Q: The target is an isochorismatase-like domain-containing protein: MKRALLVIDVQREYFDGAFPIRHPVGHLESILEVMDQARNAKVPTAVIRHHQPDPDSPVFCKNSEMWQLHPEVESRHRDALIDKALPGSFTNTDLDEFLKSNDVDTVSIAGYMTQVCCDTTARQAFHRGYQVEFLSDATGTLDVSNKAGSVTAEQLHESILVAQQMFISDVIDRNEWSGRL

The starting design is a 64-residue minibinder: GRERRERIRELRFDLRAAREIAAFIRNVAEANYDPGSPEYIKLMELLAQANRVIAELEAELEAA

Here is the predicted structure of the unmutated complex.
């Protein structure tokens, strides 16, 4: 297997901004650990960064403080920094070219949010023919309530992990992932 | 013509995205914070900004 690690949208908006990640406990530490493991094992790492296209957006506004990568992610090794404007990390980006140029056949998903950019990216990768590892303790989300219903961050995260395992991804934690490197 | 139709398509896409952001900000405030908390108040300020973005896009779409 030739892996790449995708570190999706680990930006200040999810810590100090509008959308604080609540679950799982230790989500950032897990992301940082898998980044360090990837570096040590020479696994190509793409850091993905999201922005809203409207320059007046109150959230994920390009070049704003809240749009910046978390400082501990920013300071760590990466092989690519890929900016995106839609949930799927492949859409209108160079991600596929990065993966192909590194002969990648397996993508490992870390970052935020479990049910949006992580889920969408995992499904995009699956349909492109990649094997997908979805890192259960290195992805995360918050409580959501809308007209369809209300879910805690834990309920939402677990439900998405279960759905991913059905036909899309191999759902594993950082320890199992480390053992596969 | 083509330029006008493309601009209308882009405005409609941006407007849908702006409305989704406003709804998400409201949903996060209601699900995660007590009214009157510093976090809730900040999200209400961001919601007001999101609503201004929506109004600007609505005006551009009507004029297009």
């Amino acid at each position: 297997m030739k892996r790449a690690l995708l570190v999706i949208d680990v930006q200040r908006e999810y810590f100090d901004g509008a959308f604080p990640i609540r679950h799982p406990v230790g989500h950032l530490e897990s992301i940082l650990e898998v980044m360090d493991q990837a570096r040590n094992a020479k696994v190509p790492t793409a850091v993905i960064r999201h922005h809203q296209p409207d320059p007046d957006s109150p959230v994920f506004c390009k070049n704003s403080e809240m749009w910046q990568l978390h400082p501990e992610v920013e300071s760590r090794h990466r092989d690519a920094l890929i900016d995106k404007a839609l949930p799927g990390s492949f859409t209108n980006t160079d991600l596929d070219e990065f993966l192909k140029s590194n002969d990648v056949d397996t993508v490992s998903i870390a970052g935020y949010m479990t049910q949006v950019c992580c889920d969408t990216t995992a499904r995009q990768a699956f349909h492109r023919g990649y094997q997908v590892e979805f890192l259960s303790d290195a992805t995360g989300t918050l409580d959501v309530s809308n007209k369809a219903g209300s879910v805690t961050a834990e309920q939402l995260h677990e439900s998405i992990l279960v759905a991913q395992q059905m036909f899309i991804s191999d759902v594993i934690d950082r320890n199992e992932w480390s053992g596969r490197l | 013509g083509r330029e006008r139709r493309e601009r209308i398509r882009e405005l409609r896409f941006d407007l849908r995205a702006a409305r989704e952001i406003a709804a998400f900000i409201r949903n996060v405030a209601e699900a995660n914070y007590d009214p009157g908390s510093p976090e809730y108040i900040k999200l209400m300020e961001l919601l007001a900004q999101a609503n201004r973005v929506i109004a600007e896009l609505e005006a551009e779409l009507e004029a297009a």

How does it sit on the target?

A: All structures and binding outcomes here are computed predictions, not assay results. The binder's first helix lays Ile21, Phe24, Ile25 and Val28 across a largely nonpolar patch that includes target Phe19, Pro58, Val59 and Leu142. Its second helix covers target Pro58 and runs alongside target Asp56.

Q: Is the N32I candidate a tighter or a looser binder than the start?

A: Looser, by prediction. Binder Asn32 hydrogen-bonds to target Arg22 and the backbone of target Asp143. An isoleucine side chain cannot form such bonds, which may explain the loss, though the candidate has no reliable pose.

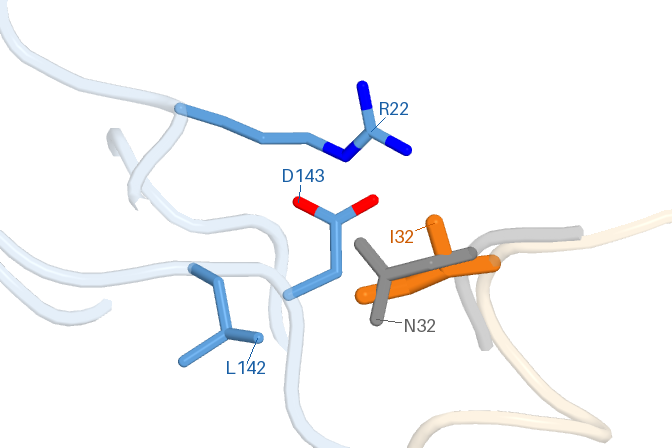
N32I is overlaid on the earlier pose, with the old side chain gray, the new one orange, and target Arg22, Leu142 and Asp143 blue. Throughout, dashed lines are the polar contacts of just the one model drawn; only those that persist from model to model count as bonds in the text.

Q: Is I25F affinity-enhancing, affinity-reducing or neutral?

A: Strongly affinity-reducing, as modelled. Binder Ile25 nestles against target Phe19, Pro58 and Val59. With phenylalanine the binder's placement becomes uncertain, suggesting that the ring is too bulky for this spot.

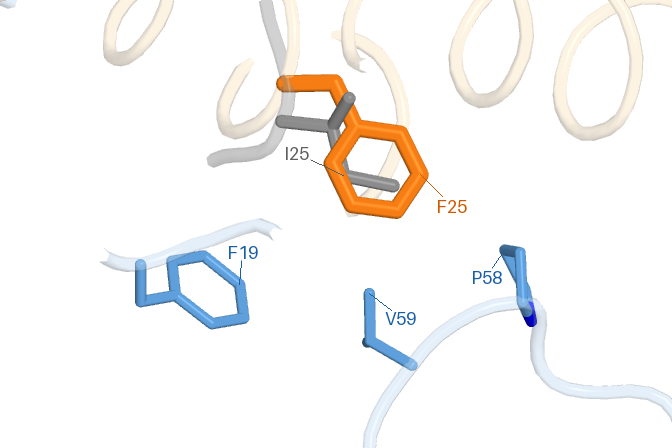
I25F is shown beside target Phe19, Pro58 and Val59.

Q: Would dropping A31G mean missing a better binder?

A: No, predicted binding is about the same, so the start remains the best design so far. Binder Ala31 rests on target Asp143, while glycine makes no lasting contact. That methyl group apparently contributes little.

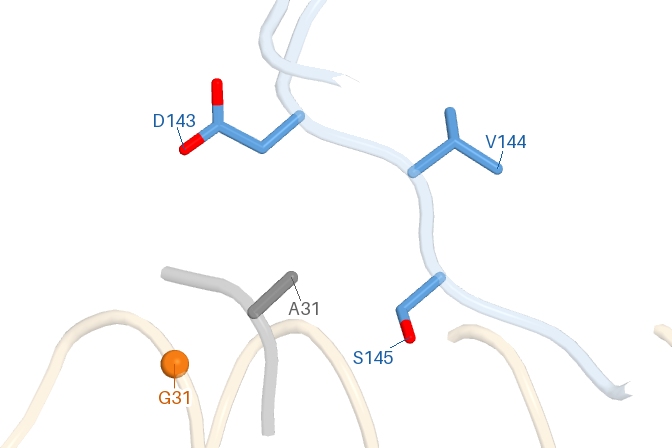
A31G is shown beside target Asp143, Val144 and Ser145.

Q: What does I21K do to predicted binding?

A: Decline, and a large one. Binder Ile21 lies against target Gln52 and Val59, whereas the lysine candidate cannot be placed reliably. Partly burying a charge there is probably costly.

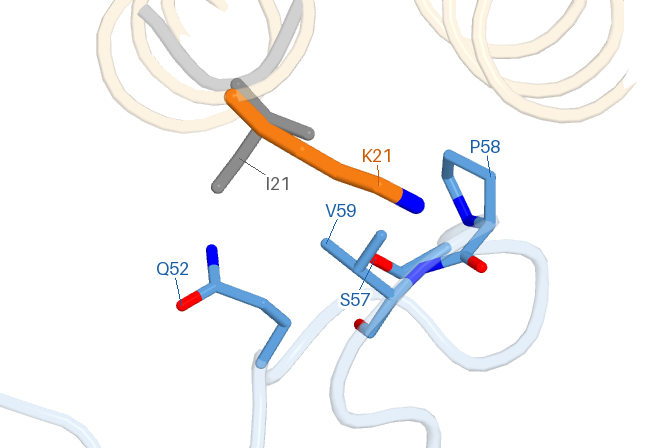
I21K is overlaid on the earlier pose near target Gln52 and Val59.

Q: Does F24R make binding tighter or looser?

A: Far looser, the predictions say. Binder Phe24 contacts target Phe19 and Met113, and arginine leaves no dependable pose. Those greasy neighbours likely suit an aromatic ring much better than a charged group.

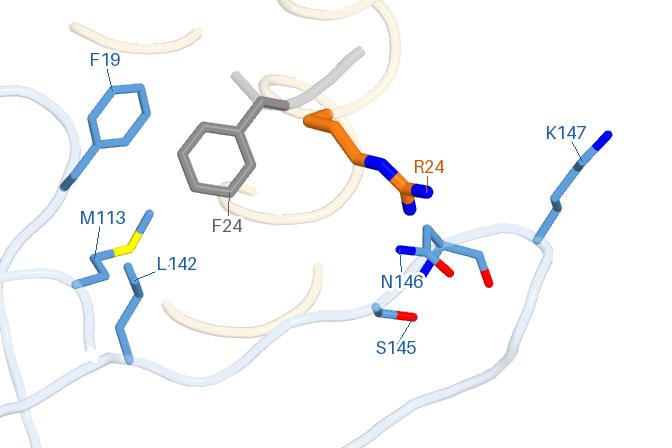
F24R is overlaid on the earlier pose near target Phe19, Met113 and Leu142.

Q: How would you classify the effect of V28Y on affinity?

A: It is predicted to enhance affinity, giving a new best design so far. Binder Val28 touches target Phe19 and Leu142; tyrosine touches Pro20 and Leu142, perhaps covering more surface with its ring. Other contacts rearrange too: binder Phe24 trades target Met113 for Leu142, and binder Gln49 gains a hydrogen bond to the backbone of target Ser57.

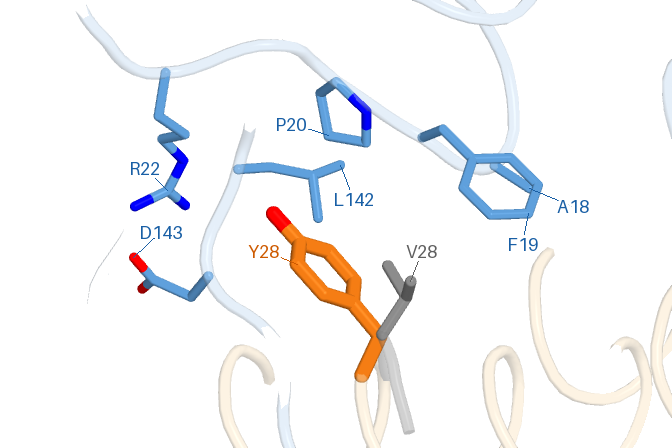
V28Y is shown beside target Phe19, Pro20 and Leu142.

Q: If I skip I25T combined with Y28E, do I miss a better binder?

A: No, expected binding falls sharply, and the pose is uncertain. Beforehand, binder Ile25 only grazes target Pro58 and Val59, while binder Tyr28 leans on target Pro20 and Leu142. Polar replacements probably suit these surfaces poorly, but the blame cannot be divided between the mutations.

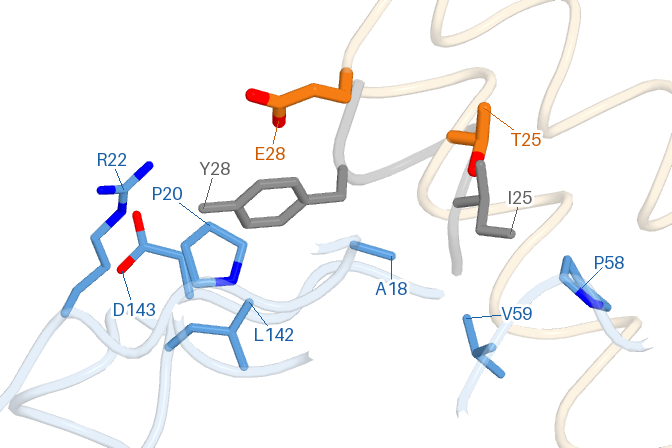
I25T and Y28E are shown with target Pro20, Pro58, Val59 and Leu142.

Q: What verdict sums up the prediction for D14R?

A: Improvement, so it is carried forward with V28Y. Binder Asp14 has no stable target contact, but arginine lies against target Pro53 and Asp54 and forms a salt bridge with the latter. Binder Phe13 and Ala17 also gain contact with target Pro53. A long, positive side chain seems to anchor this stretch of helix to the acidic loop.

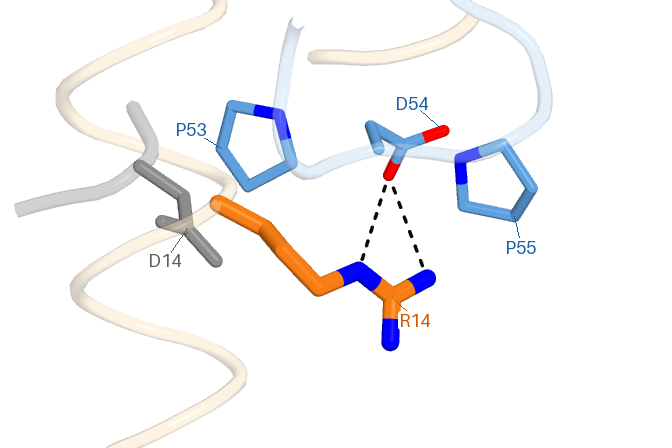
D14R is shown beside target Pro53, Asp54 and Pro55.

Q: Against that design, is A50K tighter or looser?

A: Much looser, as computed. Binder Ala50 sits directly on target Pro58, and the lysine candidate has no trustworthy pose. There is probably room for only a small side chain.

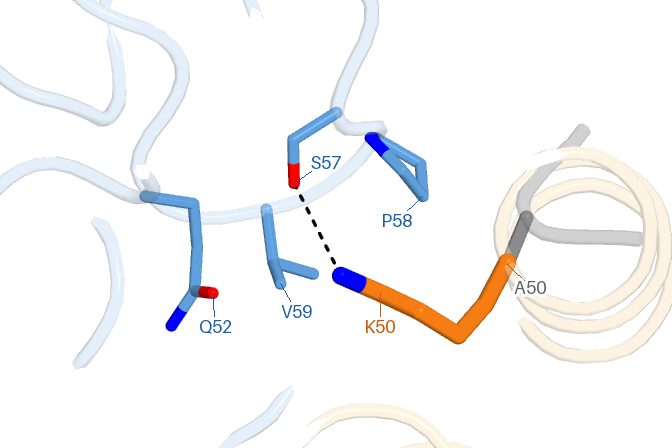
A50K is shown beside target Ser57, Pro58 and Val59.

Q: Does R14N enhance affinity, reduce it or leave it alone?

A: It reduces predicted affinity. Unlike binder Arg14, asparagine makes no salt bridge to target Asp54 and merely brushes target Pro53. Binder Phe13 and Ala17 lose that proline too. Both reach and charge may matter.

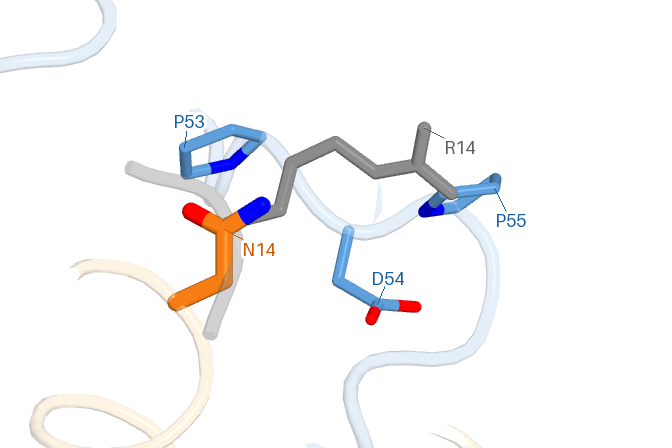
R14N is shown beside target Pro53, Asp54 and Pro55.

Q: Would leaving out R14H cost me a better binder?

A: No, modelled binding is far weaker. Histidine still meets target Pro53, but the bridge to target Asp54 disappears and the binder shifts. Its Glu56 ends up near that same aspartate, possibly adding repulsion.

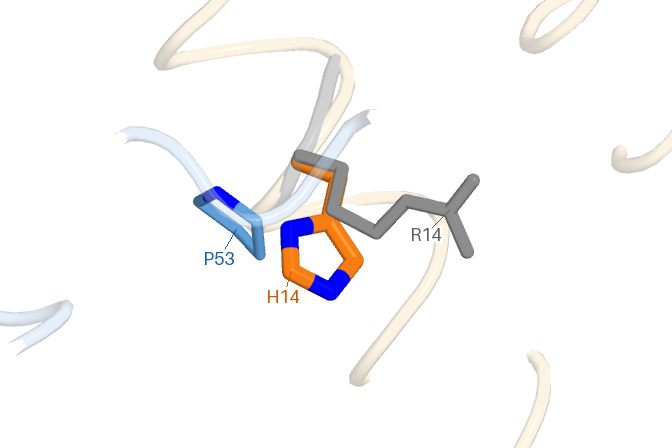
R14H is shown near target Pro53, with the old binder overlaid on the new pose.

Q: Can you give the predicted consequence of V53Q?

A: Decline. Binder Val53 rests against target Asp54 and Asp56; glutamine contacts only Asp54, adding a hydrogen bond. Meanwhile binder Phe13 and Arg14 lose their packing on target Pro53. The new bond apparently fails to repay those losses.

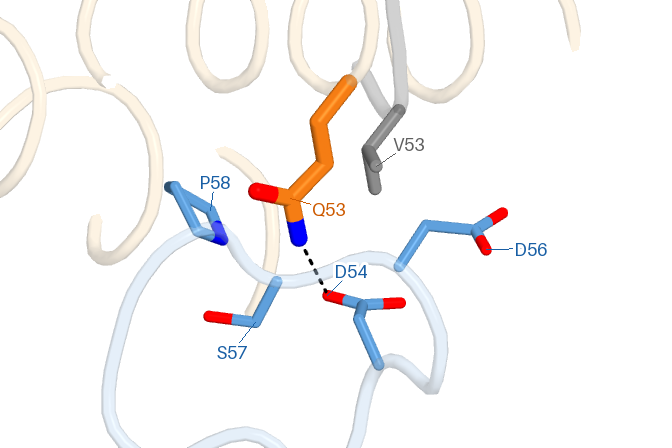
V53Q is shown beside target Asp54 and Asp56.

Q: Is R14W tighter or looser than the best design so far?

A: It is predicted to be far looser. Tryptophan keeps contact with target Pro53 but cannot replace arginine's salt bridge to target Asp54, and binder Phe13 loses target Ala85. Bulk seems a poor substitute for a flexible, charged side chain.

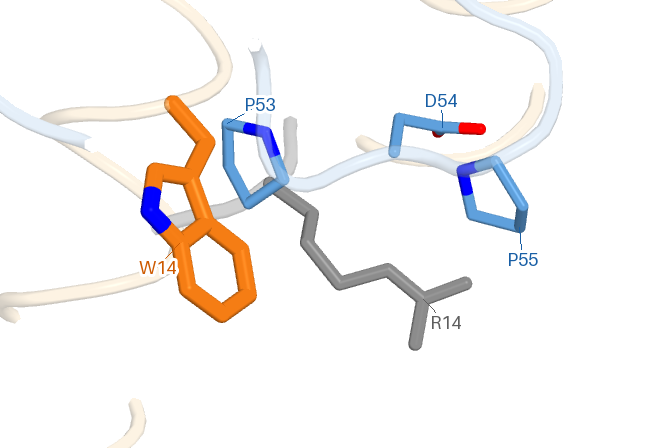
R14W is shown beside target Pro53, Asp54 and Pro55.

Q: Is A18T together with E56R enhancing, reducing or neutral?

A: Affinity-enhancing, by prediction, and both mutations are kept. Binder Glu56 sits near the like-charged target Asp56, whereas arginine forms salt bridges with target Asp54 and Asp56. Binder Ala18 skims target Gln52, and threonine skims both that residue and target Asp54. Turning repulsion into attraction is a plausible explanation, but no candidate separates the two mutations.

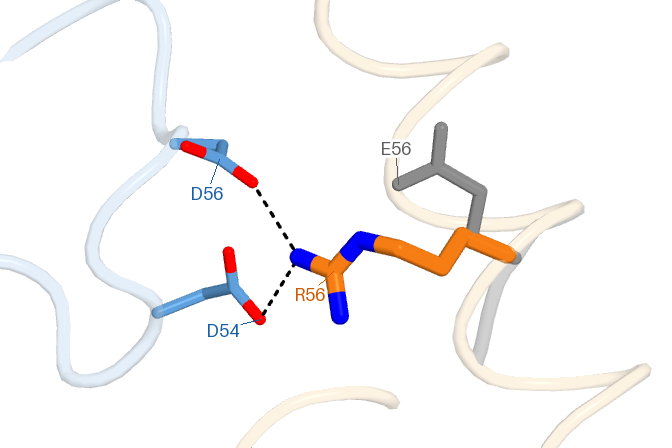
E56R is shown beside target Asp54 and Asp56.

Q: Would I overlook a better binder by dropping L46S?

A: No, computed binding weakens. Binder Leu46 presses on target Pro58, which the small, polar serine hardly reaches. Losing that nonpolar cover is a likely cause, and binder Ala17 also loses contact with target Gln52 and Pro53.

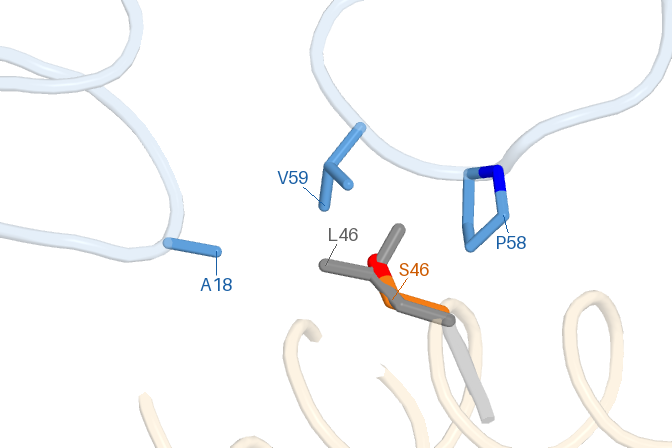
L46S is shown beside target Ala18, Pro58 and Val59.

Q: Which word describes predicted binding for R14K with V53L?

A: Decline. Lysine keeps binder Arg14's contacts with target Pro53 and Asp54, salt bridge included, and leucine keeps binder Val53's with target Asp54 and Asp56. Those contacts therefore don't explain the result. Binder Phe13 does lose target Pro53 and Ala85, but neither mutation can be singled out.

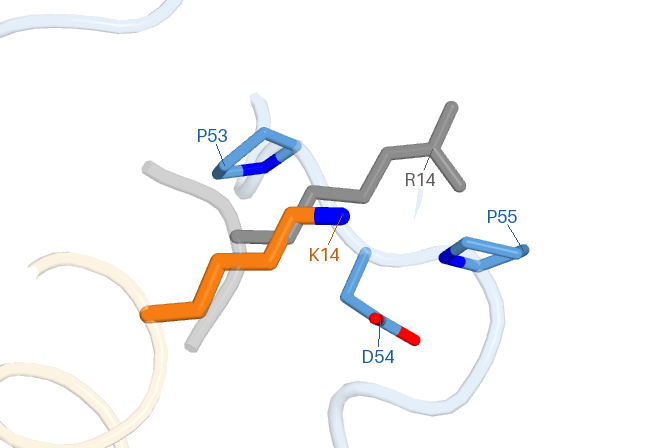
R14K is shown beside target Pro53, Asp54 and Pro55.

Q: Which design is best overall?

A: The one carrying D14R, A18T, V28Y and E56R, which has a confidently modelled interface and is predicted to bind far better than the start: GRERRERIRELRFRLRATREIAAFIRNYAEANYDPGSPEYIKLMELLAQANRVIARLEAELEAA

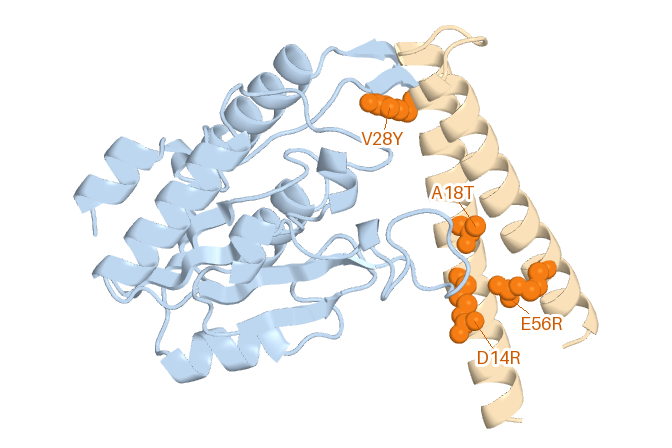
The whole final complex shows the target in pale blue, the binder in pale orange, and the D14R, A18T, V28Y and E56R side chains as orange spheres.

Q: What does this target want from a binder?

A: The predictions favor a nonpolar core flanked by positive charge. On the binder's first helix, Ile21 and Ile25 offer branched aliphatic side chains, and Phe24 and Tyr28 aromatic rings, to the patch around target Phe19, Val59 and Leu142. On the second, nonpolar Leu46 and small Ala50 cover target Pro58.

Facing target Asp54 and Asp56, they favor binder Arg14, compact Val53 and Arg56, the last assessed only alongside Thr18. Packing of binder Phe13 and Ala17 on target Pro53 accompanies the best candidates. Asparagine is preferred to isoleucine at binder position 32, although it is not among the final design's contacts.

They disfavor charges in the core, extra bulk at binder positions 25 and 50, a small polar residue at 46, and giving up the salt bridge at 14.